Tuning a nanobody against dihydroneopterin aldolase

The target was 7,8-dihydroneopterin aldolase from Eubacteriales: MDSIIARGLTFKAFHGLHEQEREKGQDFKVDLEMFVDLTKAGQSDRLADTIDYARVFSLVEDLVTATRFDLIEALAENVAQSLLSVFPPLQAIEVTVFKPEAPVQGRFDYFAVKILRHRE

The starting nanobody, numbered sequentially along its chain, was: EVQLVESGGGQVETGGSLRLSCQASGSLSSIDLVAWFRQRPGKEREFVATILKYNGITTYGSSVKGRFTISRDNAKSTVYLQMNSLKPEDTAVYYCYAVTVDSDSWGQGTQVTVSS

Modelled complex:
Amino acid sequence: MDSIIARGLTFKAFHGLHEQEREKGQDFKVDLEMFVDLTKAGQSDRLADTIDYARVFSLVEDLVTATRFDLIEALAENVAQSLLSVFPPLQAIEVTVFKPEAPVQGRFDYFAVKILRHRE
Amino acid sequence: EVQLVESGGGQVETGGSLRLSCQASGSLSSIDLVAWFRQRPGKEREFVATILKYNGITTYGSSVKGRFTISRDNAKSTVYLQMNSLKPEDTAVYYCYAVTVDSDSWGQGTQVTVSS
């Protein structure tokens, strides 16, 4: 199935259960894979026949920065469902939310959640 | 572009309550999220509350959680912020913020003053 890929969408936000996360904030990174038939756009060369990734970027920015969730699972779910709602041609979406400064003792690069949601 | 009009601000004593309203031009069904932000004297604008179109999930800033409630009335194209147990540190200009697929919009703001 055809897809549009957006990787590394990064925004400062304050999601998390812990006080340091809510006060200090951190850079959350979002990756998307948007499953949509690209045949028409590929034939027409018209923006109206595809999903405008500038609009996707703006909506994800607003969802991440203008909300506060305790769990990145909830952030990911709401990003997925909002994008499916806003862009009717989307058949499915894979959302990955990265939390590089998770409050976990030890050495790591990040923790992340990945979800896949289909249009109902 | 969606236009937003806030109302319901004013002066209230500590421990009191106010309900802010944000009326949107057109239907709320075209708005993916509505949020309240506030700007306290000498501070940057900060997140207060959000209500999402999908599933109606609400989120709150840590300083207001448990005291403030955001809700929407689709028939009136209005989003409310019920503010209970108000404290002097809640004194701020409160802004309504709305996001659609095409744009985002801010209201003009409404002043809330909490006196001791």

All structures and binding effects described here came from computer prediction, and none was measured in a laboratory.

The first trial combined Asp32Gly in CDR1 with Ile57Arg in CDR2, and predicted affinity increased greatly. Asp32 had rested against the target's Val86, whereas Gly32 made a backbone hydrogen bond to Ser85 on the same helix. Position 57 left the target's Phe69 to lie along Gln81, a polar neighbor suited to arginine. The binder's Tyr54 and Asn55 also gained hydrogen bonds to target Ser85 and Gln81, respectively. Removing the aspartate side chain may have let the loops settle closer, though neither mutation was tested alone. Both were carried forward in the current lead.

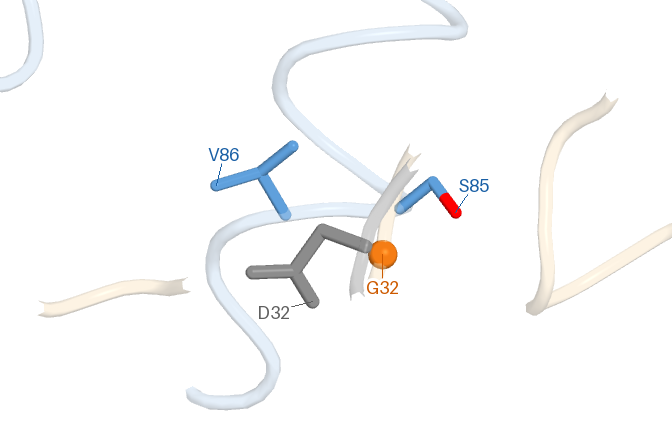
Asp32Gly near target Ser85 and Val86, with the old binder laid onto the new pose, the old side chain gray, the new one orange and target residues blue. The close-ups each come from a single predicted structure, whose polar contacts are dashed; the text follows the consensus of the predictions, so the two can differ.

The second trial tried Leu33Ile, Arg57Ile and Asp104Pro, which were predicted to weaken binding severely. The model could not place this variant with confidence. In the current lead, Leu33 leaned on the target's Ser82 and Arg57 on its Gln81, while Asp104 in CDR3 sat near the similarly charged target Asp62. Any benefit from removing that charge was hidden by the combination.

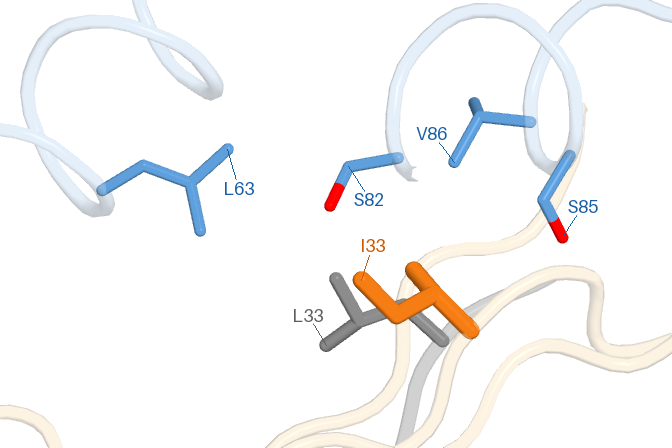
Leu33Ile with target Leu63, Ser82, Ser85 and Val86.

With Asn55Met, Arg57Ser and Thr59Gln, all in CDR2, the third trial's design was far less likely to bind, by the model. Met55 gave up asparagine's hydrogen bond to the target's Gln81 and only grazed Glu120, and the short Ser57 found no lasting partner. Gln59 kept its contact with target Phe69 and added a hydrogen bond to Asn78. However, the binder's Tyr54 also lost its bond to Gln81, so three links to that target residue vanished together, a plausible cause of the drop.

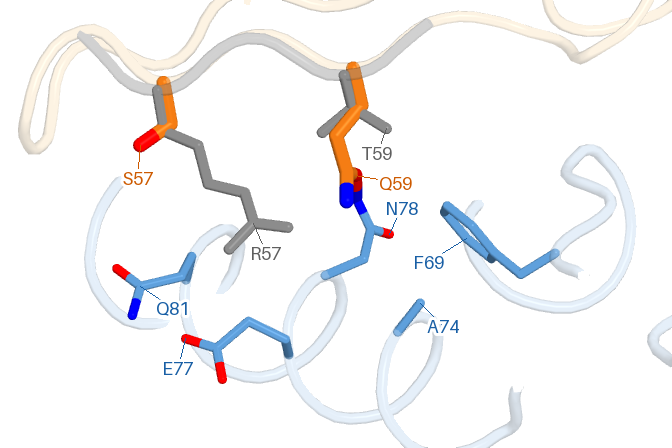
Thr59Gln and Arg57Ser with target Phe69, Asn78 and Gln81.

The fourth trial brought Tyr54Arg, Asn55Gly and Val101Ala, and was predicted to strengthen binding. Arg54 preserved tyrosine's hydrogen bonds to the target's Gln81 and Ser85, lay against Gln81, and added bonds to the backbone of His118 and Arg119. Arginine's long arm and multiple donors suit exposed backbone carbonyls, which may have offset the like charge of target Arg119. Gly55 made no stable contact, while Ala101, like valine, touched target Phe87 and bonded through its backbone to Arg55. The binder's Thr59 also gained a bond to target Asn78. Credit could not be divided among the mutations, and all three joined the current lead.

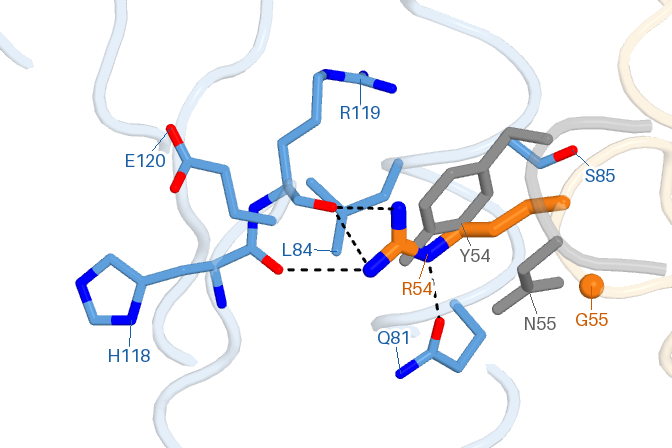
Tyr54Arg and Asn55Gly with target Gln81, Leu84, Ser85, His118 and Arg119.

In the fifth trial, Leu52Tyr, Ser103Gln and Asp104Trp sharply decreased predicted affinity. Leu52 had nestled against the target's Gln81, Ser82 and Ser85, Ser103 had made a backbone hydrogen bond to target Arg55, and Asp104 had just brushed that arginine. All three replacements were larger, so crowding was possible, but no reliable complex emerged to show it.

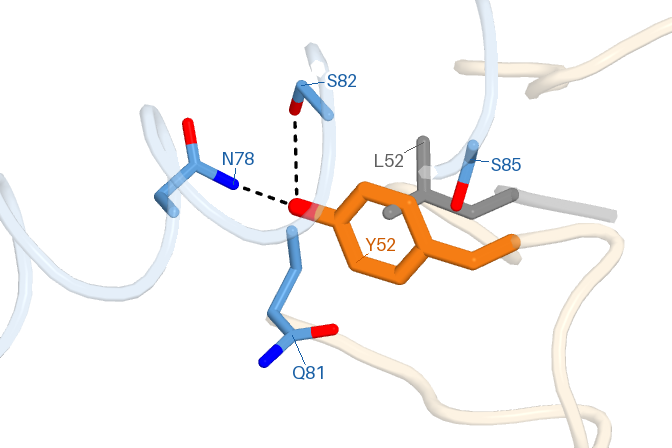
Leu52Tyr with target Asn78, Gln81, Ser82 and Ser85.

The sixth trial changed CDR3 with Asp102Phe and Ser103Gly, leaving the nanobody much less likely to bind, by the model. Asp102 had hardly reached the target's Arg55, and the ring of Phe102 only skimmed Arg55 and Ala48. Gly103 kept its backbone bond to Arg55, but the binder's Ala101 lost its own. An exposed greasy ring and a looser loop could both have been costly, though the contacts explained little of so large a drop.

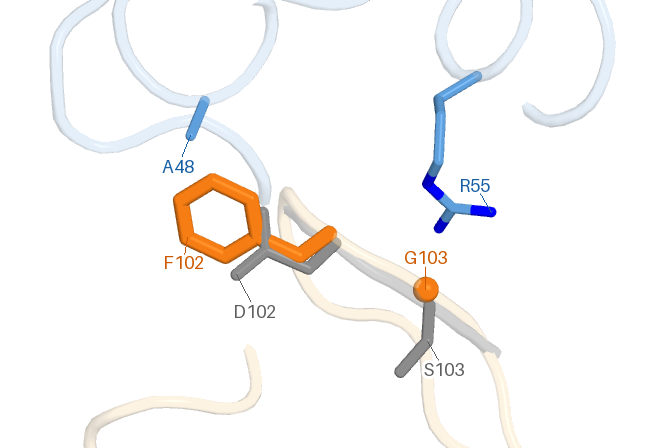
Ser103Gly and Asp102Phe with target Ala48 and Arg55.

Thr59His and Asp104Ser, in the seventh trial, were predicted to weaken binding substantially. Thr59 had touched the target's Phe69 and hydrogen-bonded to Asn78, and the bulkier histidine traded both for contact with Glu77. The binder's Arg54 also stopped lying against target Gln81. Ser104 gained a hydrogen bond to target Asp62, which apparently did not make up for the changes around CDR2.

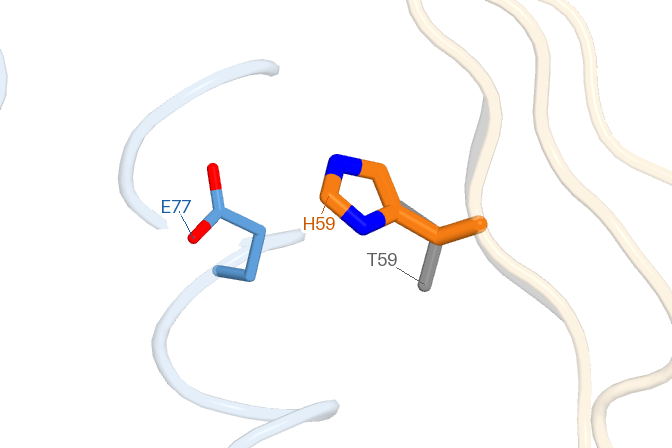
Thr59His near target Glu77, with the old binder laid onto the new pose.

Predicted affinity decreased steeply in the eighth trial, which paired Arg54Tyr with Ala101Pro. Tyr54 lost all of arginine's hydrogen bonds and made only glancing contact with the target's Ser85 and Arg119, while Pro101 kept alanine's contacts with target Arg55 and Phe87. Tyrosine had engaged this site well in an earlier lead, so its fit probably depended on context, perhaps the neighboring binder Asn55, now a glycine, or the absence of proline in CDR3.

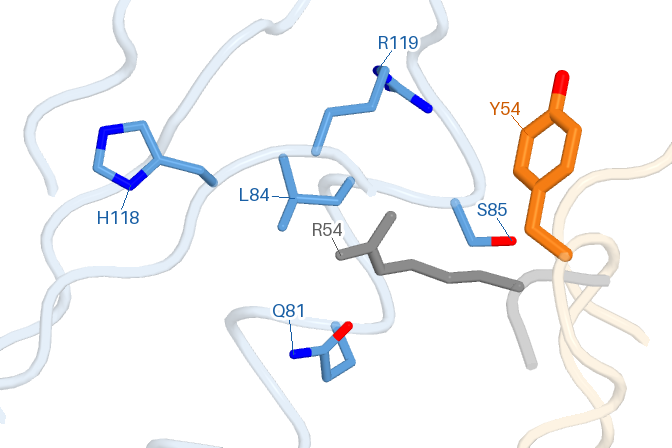
Arg54Tyr with target Gln81, Leu84, Ser85, His118 and Arg119.

The ninth trial introduced Gly32Tyr, Leu52Pro and Val99Ser, and the model judged the result far less likely to bind. It found no dependable docking. All three original residues had met one target helix: Gly32 at Ser85, Leu52 at Gln81, Ser82 and Ser85, and Val99 at Val86. Added bulk, a constrained backbone and a lost hydrophobic contact could each have spoiled that fit.

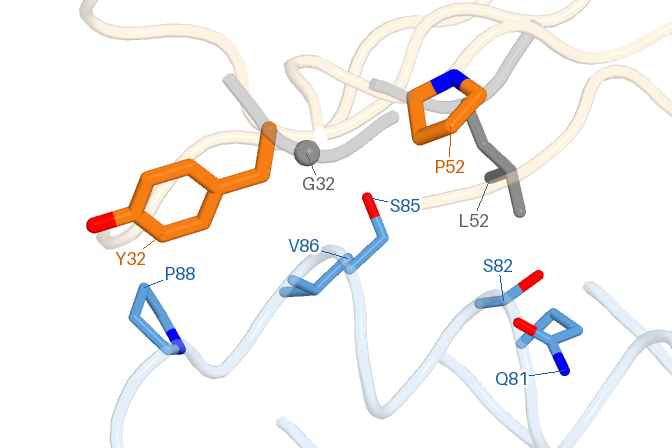
Gly32Tyr and Leu52Pro with target Gln81, Ser82, Ser85 and Val86.

The tenth trial's Arg57Ala and Asp104Glu were predicted to weaken binding. Arg57 had hydrogen-bonded to the target's Asn78 and lain along Gln81, and alanine was too short to hold either. The binder's Arg54 lost its packing against Gln81 too. Meanwhile, the longer Glu104 brought its negative charge near target Asp62, so lost contacts and repulsion may both have contributed.

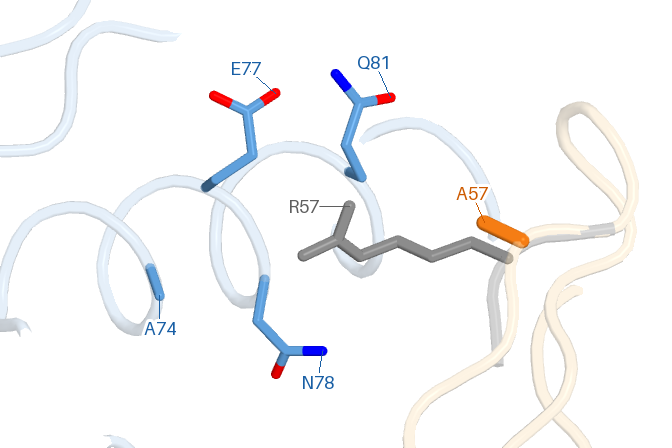
Arg57Ala with target Ala74, Glu77, Asn78 and Gln81.

For the eleventh trial, Leu52Tyr and Thr100Trp produced a large decrease in predicted affinity. Tyr52 retained leucine's contacts with the target's Gln81, Ser82 and Ser85 and added a hydrogen bond to Asn78. The binder's Arg54, however, lost its backbone bond to Ser85 and its packing against Gln81, suggesting that the larger ring nudged the loop aside. Trp100 merely kept threonine's backbone bond to target Arg55, with no new partner for its side chain.

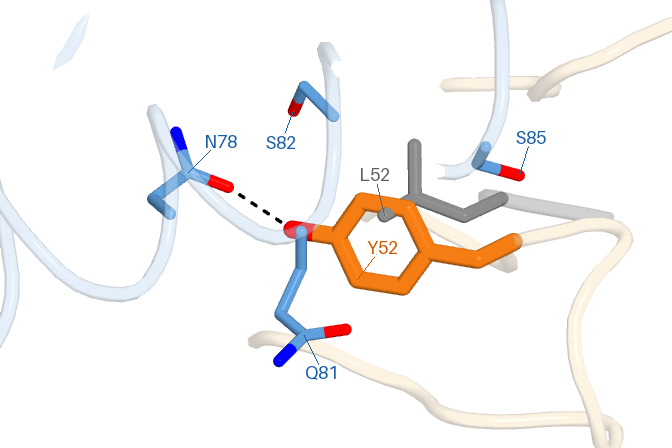
Leu52Tyr with target Asn78, Gln81, Ser82 and Ser85.

The twelfth trial altered CDR1 with Gly32Thr and Leu33Asp, and was predicted to weaken binding greatly. The variant's position on the target was uncertain. Gly32 had bonded to the target's Ser85, and Leu33 had sat lightly over target Leu59, Leu63, Ser82 and Val86. That mostly hydrophobic patch would probably be a poor home for aspartate, and threonine may have crowded the helix.

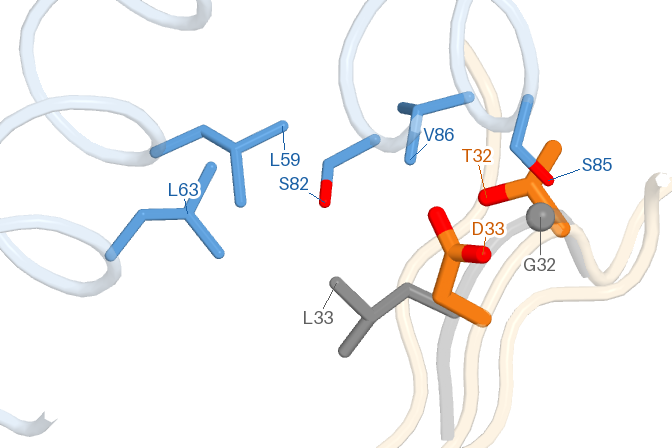
Leu33Asp and Gly32Thr with target Leu59, Leu63, Ser82, Ser85 and Val86, the variant laid onto the earlier design's pose.

Gly32Ile and Arg54Asn made the thirteenth trial's design less likely to bind, by the model. Ile32 touched the target's Val86 in place of glycine's bond to Ser85, and the short Asn54 held none of arginine's contacts. The nanobody shifted: its Leu52 left the helix, and its Thr50 and Thr59 bonded to the backbone of target Ala66 and Arg68. This resembled the starting arrangement, hinting that a side chain at position 32 discouraged the closer fit, although losing Arg54 could also have caused the shift.

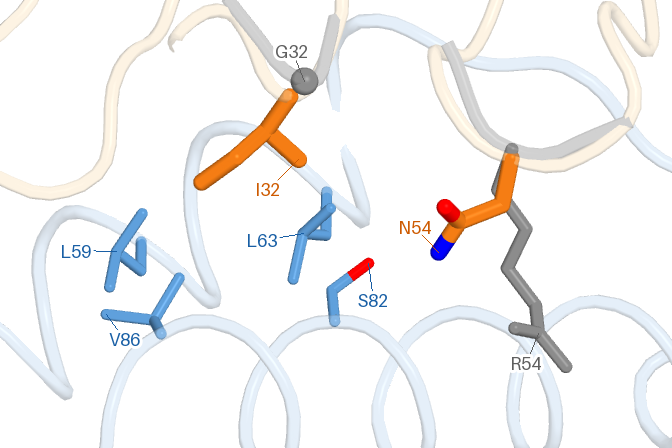
Arg54Asn and Gly32Ile with target Leu59, Leu63, Ser82 and Val86, the old binder laid onto the new pose.

In the fourteenth trial, predicted affinity decreased dramatically with Arg54Gln and Val99Leu. No trustworthy placement was found. Glutamine has less reach and fewer donors than Arg54, which had spanned the target's Gln81, Ser85, His118 and Arg119. Leucine may also have been too large where Val99 met target Val86, but the two effects could not be separated.

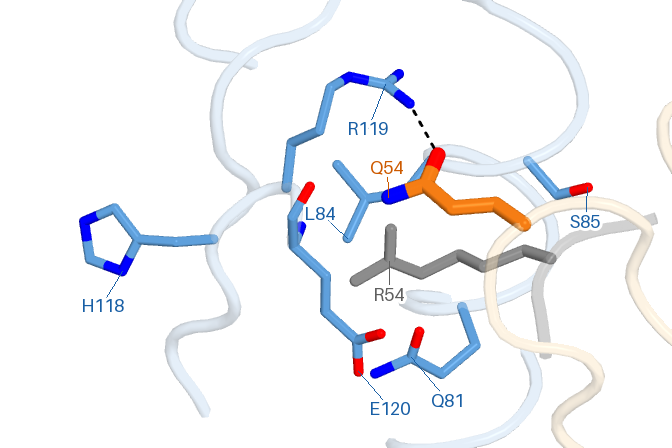
Arg54Gln with target Gln81, Leu84, Ser85, His118 and Arg119.

The fifteenth trial used Thr59Ile and Ser103Gln, a pair predicted to weaken binding. Lacking threonine's hydroxyl, Ile59 lost the hydrogen bond to the target's Asn78 and left Phe69, resting against Leu63 and Asn78 instead. Gln103 kept the backbone bond to target Arg55. The binder's Asp104 gained a salt bridge to that arginine while its Ala101 slipped off target Phe87, so the contact changes were mixed and gave no single explanation.

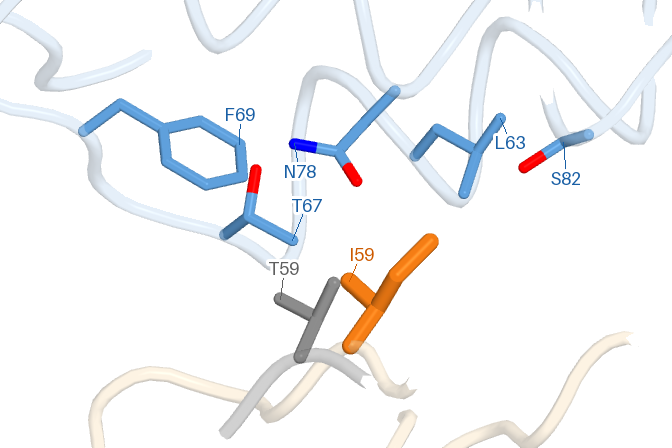
Thr59Ile with target Leu63, Thr67, Phe69, Asn78 and Ser82.

Leu33Phe, Thr59Ser and Asp104Gly left the sixteenth trial's nanobody far less likely to bind, by the model. Its docking was too uncertain to read. Phenylalanine may have overfilled the space Leu33 occupied near the target's Leu59, Leu63 and Val86. Serine removed a methyl group from the residue that met target Phe69, and glycine may have loosened CDR3 near target Arg55.

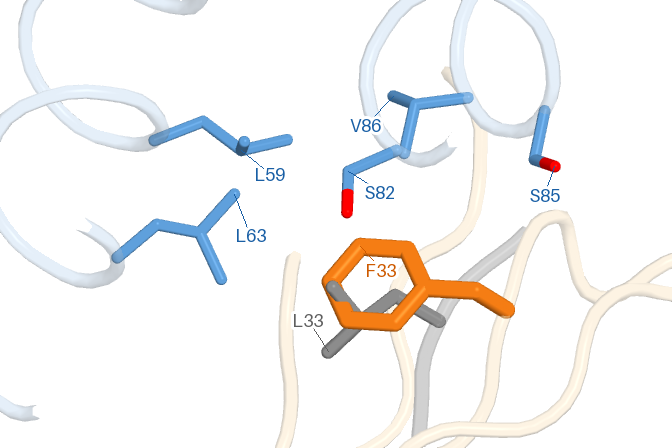
Leu33Phe with target Leu59, Leu63, Ser82, Ser85 and Val86.

The best design overall came from the fourth trial. It carried Asp32Gly, Tyr54Arg, Asn55Gly, Ile57Arg and Val101Ala, had a confidently modelled interface, and was predicted to bind far more strongly than the starting nanobody.

Its sequence was: EVQLVESGGGQVETGGSLRLSCQASGSLSSIGLVAWFRQRPGKEREFVATILKRGGRTTYGSSVKGRFTISRDNAKSTVYLQMNSLKPEDTAVYYCYAVTADSDSWGQGTQVTVSS

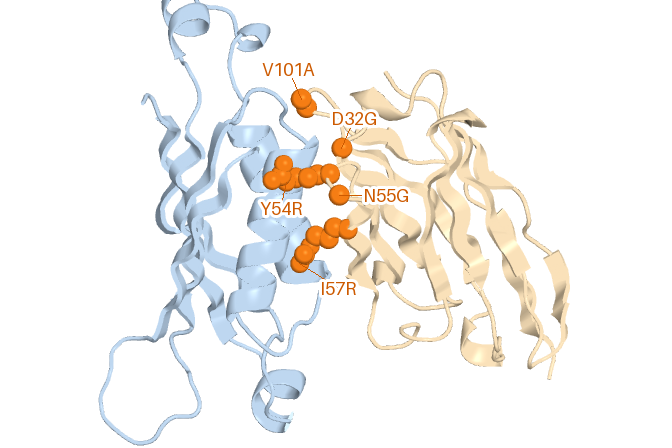
The whole final complex, with the target pale blue, the binder pale orange and side chains that differ from the start as orange spheres.

The predictions favored a close fit along the target helix from Asn78 to Val86, with CDR2 carrying much of the interface. On the binder, that meant glycine at 32 bonding to target Ser85, leucine at 52 lying against the helix, and long hydrogen-bond donors at 54 and 57. Arg54 reached target Gln81 and the backbone of His118 and Arg119, and Arg57 reached Asn78 and Gln81. A small polar threonine at 59 served both target Phe69 and Asn78, while the framework's Phe47 covered target Ala66 and Thr67. In CDR3, compact hydrophobic residues at 99 and 101 met target Val86 and Phe87, and the backbone at 100, 101 and 103 held target Arg55.

The predictions disfavored adding a side chain at binder position 32, replacing Leu33 or Leu52, shortening either arginine, placing large aromatics in CDR3, or extending a negative charge toward target Asp62. Because mutations always came in groups, these preferences were inferences. Even so, designs that gained a hydrogen bond while disturbing the CDR2 contacts around target Gln81 and Ser85 repeatedly had lower predicted affinity.